Side-chain changes in a nanobody modelled against a HEPN domain-containing protein

The site on this target, a HEPN domain-containing protein from Gammaproteobacteria, is a largely helical surface where a few hydrophobic side chains lie among many charged ones. A binder has to cover the former without burying the latter away from water or a polar partner. All structures here are computed, and every effect on binding is estimated from those models rather than measured.

Target sequence: MLMSIAPDDLLSNAKRLCEGKQEFDWRCAASKAYYAAYHQCKVAAETLPEPPYDSKAMGVHDTLIKKFSTQSDLKFKSIGFMLREAKRIRKKADYDIDDLFEQWEAKETIKWAEKILAKLIE

Starting nanobody sequence: EVQLQESGGGLVQAGGSLRLSCAASGSTFSEYDFGWYRQAPGKQREVVAVINVKGNTDYVDSVKGRFTISRDNAKNTVYLQMNSLKPEDTAVYYCNVLEDSPEYSYEWGKGTLVTVSS

Backbone model:
């Protein structure tokens, strides 16, 4: 896969933004951390069976999560779980602009991303 | 709209046992996979055990041989039998579906607290 940046670049950027002083920085950090995990999971998922047609009716994020959560191996189910938790925080960061978003939420998303990436190489 | 309710937590000494229950409402319980999760103070929630519609199970390494997940489709209930408990097992335990669906939303309940004293 040819990319101008790699998932590790997204995670490094997320960690830098998380140490910023503005809520905007923290929202961006959570978004980048999620996408770091998302893209690495997308690559890993290329070796997994496609879910049934129901996954095609879902958005690309939920389809990816379902690819992992429907595997028999707990490793992949755990990745699906963690990706769903990270997605929830990312959704808040990107769309819920009327809600308060705090630095700990960005840190939480980074922790999810790190755990997902570590789990993928086990 | 269906909810899952955890029960069976409590205070137990190391080496002891507890059995958790997860009661579900709804008519399609037997069609879904379920899991038990836990969250220790200051830590992220983690998956502990899963059970699929056919009754096949899997466990995180730290609980293998000590915990047993099971289901009773007639009672719409998932169980977690916890033996040889360790202080490290202290956490709030939750059950949930593995996939969001119209009948079983992927939302967290109150959980049930398990405290294991040394």
């Amino acid at each position: 896969m040819l990319m101008s940046i790699a998932p590790d670049d997204l995670l490094s950027n997320a960690k830098r933004l998380c140490e910023g002083k503005q809520e905007f920085d923290w929202r961006c950090a959570a978004s980048k951390a999620y996408y770091a995990a998302y893209h690495q999971c997308k690559v890993a998922a290329e070796t997994l069976p496609e879910p049934p047609y129901d996954s095609k009716a879902m958005g690309v994020h939920d389809t990816l999560i379902k690819k992992f959560s429907t595997q028999s191996d707990l490793k992949f189910k755990s990745i699906g779980f963690m990706l769903r938790e990270a997605k929830r925080i990312r959704k808040k960061a990107d769309y819920d602009i009327d809600d308060l978003f705090e630095q700990w939420e960005a840190k939480e998303t980074i922790k999810w991303a790190e755990k997902i990436l570590a789990k993928l190489i086990e | 709209e269906v909810q899952l309710q955890e029960s069976g937590g409590g205070l137990v000494q190391a080496g002891g046992s507890l059995r958790l229950s997860c009661a579900a409402s709804g008519s399609t319980f037997s069609e879904y996979d379920f899991g038990w999760y836990r969250q220790a103070p200051g830590k992220q929630r983690e998956v502990v055990a899963v059970i699929n519609v056919k009754g096949n199970t899997d466990y995180v390494d730290s609980v293998k041989g000590r915990f047993t997940i099971s289901r009773d489709n007639a009672k719409n209930t998932v169980y977690l039998q916890m033996n040889s408990l360790k202080p490290e097992d202290t956490a709030v335990y939750y059950c949930n579906v593995l996939e969001d669906s119209p009948e079983y939303s992927y939302e967290w309940g109150k959980g049930t607290l398990v405290t294991v004293s040394s």

Numbering is sequential along each chain and follows no antibody scheme. In the starting model, the binder's framework residues Y37, R45 and W108 meet target F81, V47 lies against target L74 and S78, and Q44 hydrogen-bonds to target E108 and K115. The CDR loops add contacts around target S69, K77 and R84. Each round mutates the reference, the best design up to that point, and is compared with it.

Round 1 examines P102S with Y106K, and the predicted result is a large loss of binding. In the reference, CDR3 residue P102 has no steady contact, while Y106 rests against target R84 and hydrogen-bonds to target E85. The variant cannot be placed reliably on the target. Lysine removes the ring and brings positive charge near R84, and serine may loosen the loop, but the two effects cannot be separated.

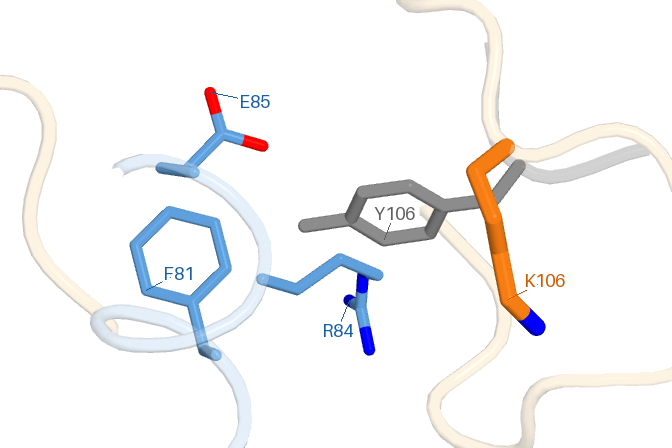
Y106K near target F81, R84 and E85, with the old side chain gray, the new one orange and target residues blue. Each close-up shows one of several predicted models, with close polar atoms joined by dashes; the text counts only contacts that most of the models share.

In round 2, the D33S and V50P variant is predicted to be a much weaker binder. D33 in CDR1 forms a salt bridge with target K77, and V50 in CDR2 contacts target L74 and K77. No dependable complex emerges. Serine gives up the charge and proline may distort the strand, so either could be responsible.

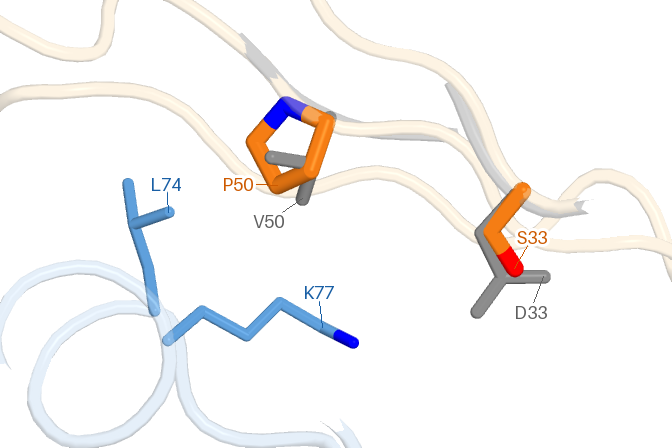
V50P and D33S near target L74 and K77, with the variant laid onto the reference pose.

Round 3 combines D58S and Y106E, and predicted binding falls sharply. D58 in CDR2 touches target L74 and hydrogen-bonds to its backbone, despite the like charge of target D73 nearby. Serine would ease that repulsion but may not keep the bond, while glutamate at 106 brings an acid toward target E85. The variant's placement is too uncertain to show which matters.

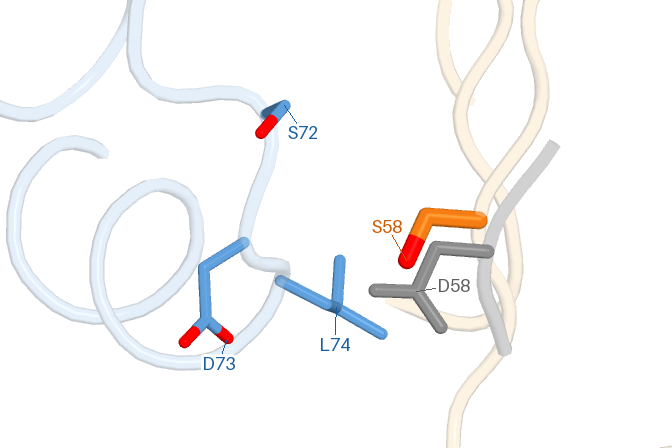
D58S beside target S72, D73 and L74.

Carrying Y106F alone in round 4, the binder is expected to be far weaker than the reference. Phenylalanine keeps the ring that meets target R84 but lacks the hydroxyl that bonds to target E85, and the model finds no trustworthy pose. The hydroxyl therefore seems to help in this setting, though it need not in every version of the loop.

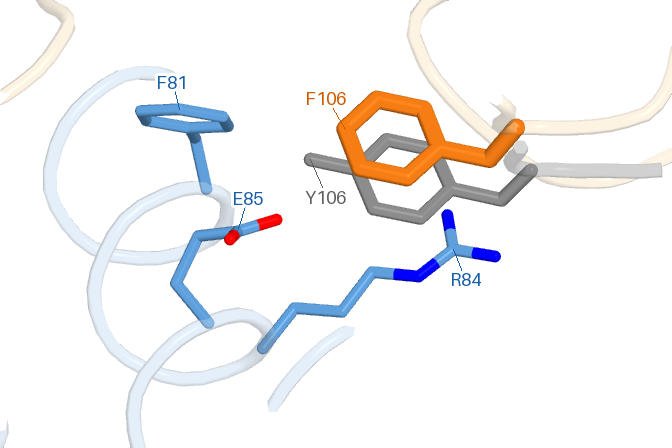
Y106F near target F81, R84 and E85.

When L98A and Y106E are made in round 5, predicted binding stays about the same. CDR3 residue L98 lies against target K77 and makes a backbone hydrogen bond to target R84, whereas A98 makes a backbone bond to K77. E106 has no steady contact. Binder E99 leaves target K66 and settles against target S69, binder D100 gains a backbone bond to S69, and binder D33 fits more closely against K77. These adjustments may offset the missing tyrosine, which is evidently not indispensable. The starting design remains the reference.

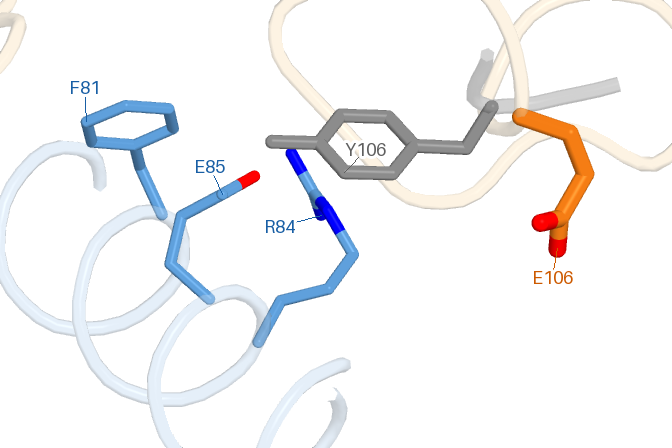
Y106E near target F81, R84 and E85.

Round 6 tests E99K, with a large predicted loss as the result. E99 in CDR3 contacts target K66 and hydrogen-bonds to target S69, and the variant has no reliable pose. Reversing the charge close to target K66 and R84 plausibly replaces attraction with repulsion.

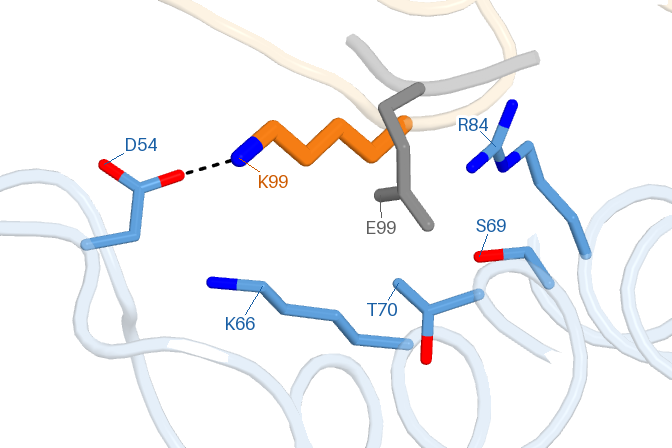
E99K among target K66, S69, T70 and R84.

The D100Y variant of round 7 is predicted to be a weaker binder, though the drop is less severe. D100 in CDR3 only grazes target R84, yet with tyrosine the binder's position becomes uncertain. So faint a contact does not explain the result.

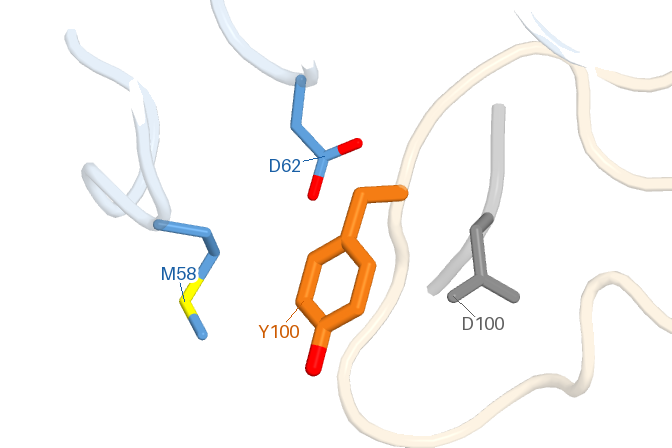
D100Y with target M58 and D62.

For E31D with Y106W in round 8, predicted binding goes down steeply. E31 in CDR1 has no steady contact, and the pair yields no credible complex. Tryptophan is bulkier than tyrosine and places its hydrogen-bond donor differently, so it may fit poorly at target R84 and E85, but its effect is not isolated.

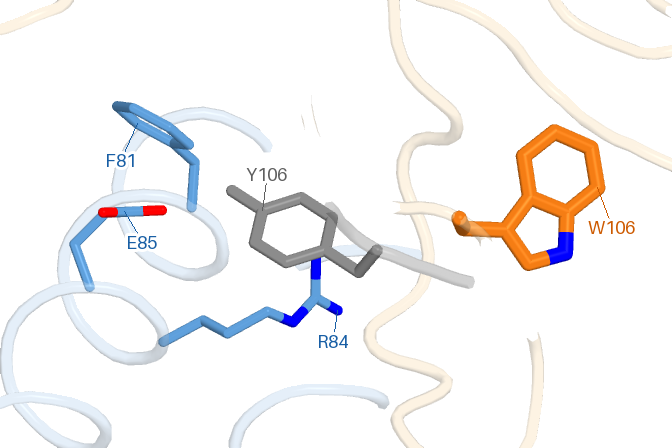
Y106W near target F81, R84 and E85, with the variant laid onto the reference pose.

With D58L and Y106R in round 9, the binder is expected to be much weaker than the reference. Leucine cannot make the side-chain hydrogen bond available to D58 at the target L74 backbone, and arginine at 106 would bring like charge toward target R84. Without a dependable pose, both explanations remain conjecture.

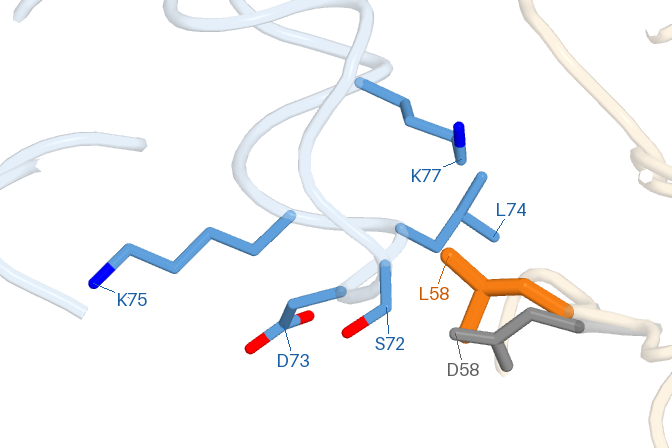
D58L near target D73, L74 and K77, with the variant laid onto the reference pose.

When L98I is made in round 10, predicted binding goes up. Isoleucine keeps the backbone hydrogen bond to target R84, while its side chain contacts target S69 instead of K77. Branching closer to the backbone may suit this space or steady the base of CDR3. The L98I design becomes the reference.

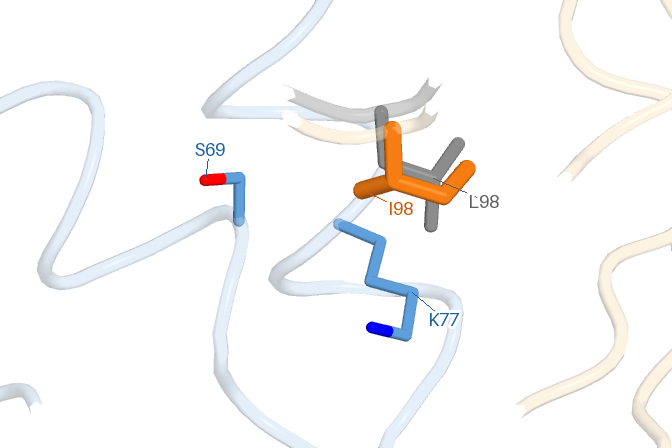
L98I with target S69 and K77.

Round 11 examines D33E with Y59L, and the predicted result is a gain. E33 keeps the salt bridge to target K77, and position 59 in CDR2 only brushes target L74 with either side chain. The longer acid may reach K77 more comfortably, but the contacts do not show which mutation helps. Both are carried forward with L98I. In this new reference, binder E99 forms a salt bridge with target R84 as well as bonding to target S69, and binder Y106 touches R84 without bonding to target E85.

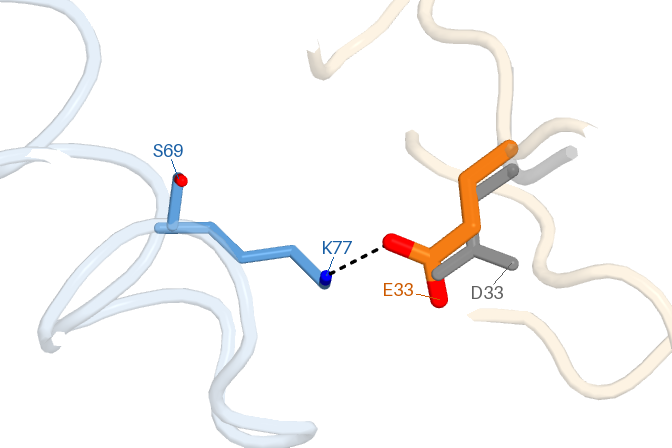
D33E with target S69 and K77.

In round 12, the E99Y and S101D variant is predicted to bind far more weakly. Y99 trades the glutamate's salt bridge and S69 bond for a backbone bond to target R84. CDR3 position 101, previously without steady contact, also bonds to R84 through its backbone. Binder P102 gains contact with target M58, D62 and I65, but binder R45 leaves target F81 and binder I98 loses its R84 bond. The new contacts apparently do not repay the old ones.

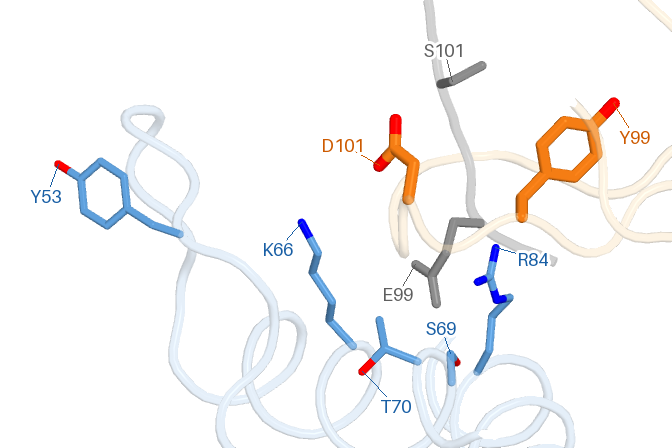
E99Y and S101D near target K66, S69 and R84.

Round 13 pairs K54E with E99Y, and predicted binding drops sharply. Binder position 54 in CDR2 has no steady contact before or after. Y99 also has none, and the nanobody takes a different pose. Losing the acid that engages target S69 and R84 is a plausible cause, consistent with E99K, although E99Y is not tested alone.

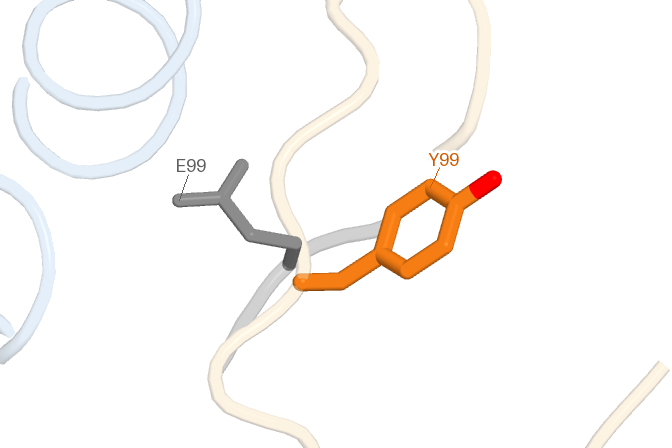
E99Y with the old binder laid onto the new pose, and no target residue close enough to draw.

Carrying S101D and Y104I in round 14, the binder is expected to be much weaker than the reference. Neither CDR3 position has steady contact beforehand. In a shifted pose, D101 forms a salt bridge with target K56, I104 grazes target R84, binder D100 meets target T70, and binder P102 meets target D62 and I65. The binder loses the R45 contact with target F81, the I98 bond to R84 and the E99 bond to target S69. The new salt bridge thus seems to come at the expense of the established interface.

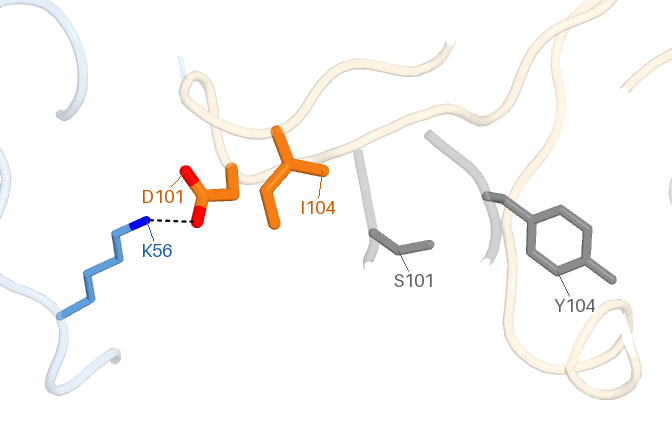
S101D and Y104I with target K56, the old binder laid onto the new pose.

When S101D is made alone in round 15, predicted binding falls heavily, and no reliable pose remains. This mutation is therefore damaging by itself and may account for much of rounds 12 and 14. Since S101 has no steady contact, the cause is unclear, but another acid directly after E99 and D100 could alter the loop's shape.

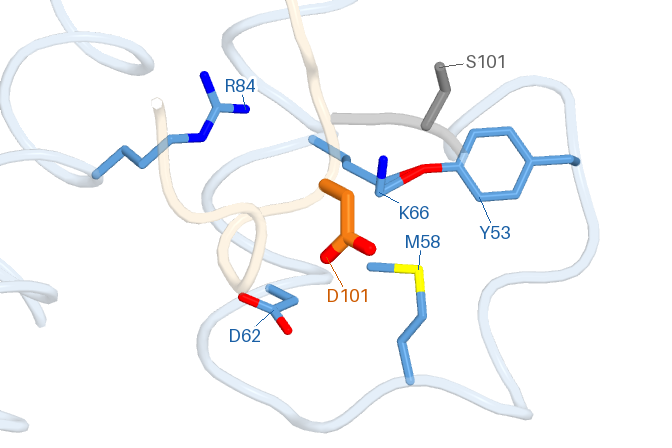
S101D near target M58, D62, K66 and R84, with the variant laid onto the reference pose.

Round 16 tests S101D with Y106V, and the predicted result is a large loss. Valine removes the ring that lies against target R84, and the variant cannot be positioned with confidence. Because S101D alone does similar harm, this says little about valine.

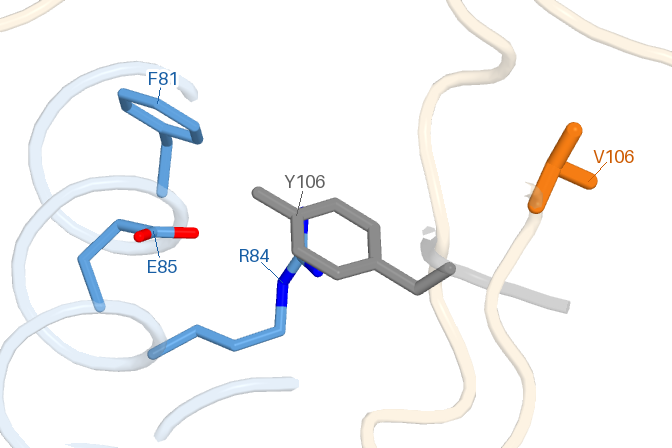
Y106V near target F81, R84 and E85.

The best design overall is that of round 11, carrying D33E, Y59L and L98I. Its modelled interface is well defined, and it is predicted to bind far better than the starting nanobody.

Final sequence: EVQLQESGGGLVQAGGSLRLSCAASGSTFSEYEFGWYRQAPGKQREVVAVINVKGNTDLVDSVKGRFTISRDNAKNTVYLQMNSLKPEDTAVYYCNVIEDSPEYSYEWGKGTLVTVSS

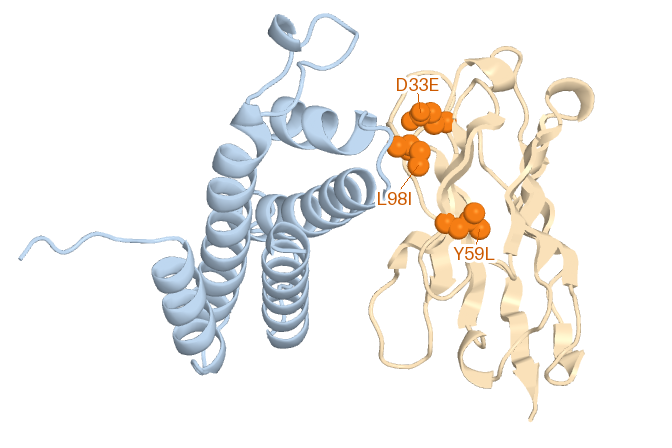
The final complex, with the target pale blue, the binder pale orange and side chains that differ from the start as orange spheres.

The predictions favor a binder that covers the target's hydrophobic residues and pairs acids with its nearby bases. Binder Y37, R45 and W108 cover target F81, with W108 also bonding to target E85, and binder V47 and V50 cover target L74. Binder Q44 supplies polar bonds to target E108 and K115. Of these, only V50 is mutated, so their roles rest mainly on the modelled contacts. Acids are favored at binder 33, facing target K77, and at binder 99, facing target S69 and R84. Isoleucine is preferred at 98, where the backbone bonds to R84, and leucine at 59 is supported only together with E33. Aspartate at 58 and tyrosine at 106 are the safer choices, although the tyrosine can be replaced at no clear predicted cost when L98A accompanies Y106E. The predictions disfavor lysine at 99, tyrosine at 100, aspartate at 101, and new CDR3 contacts gained while giving up those at target F81 and R84.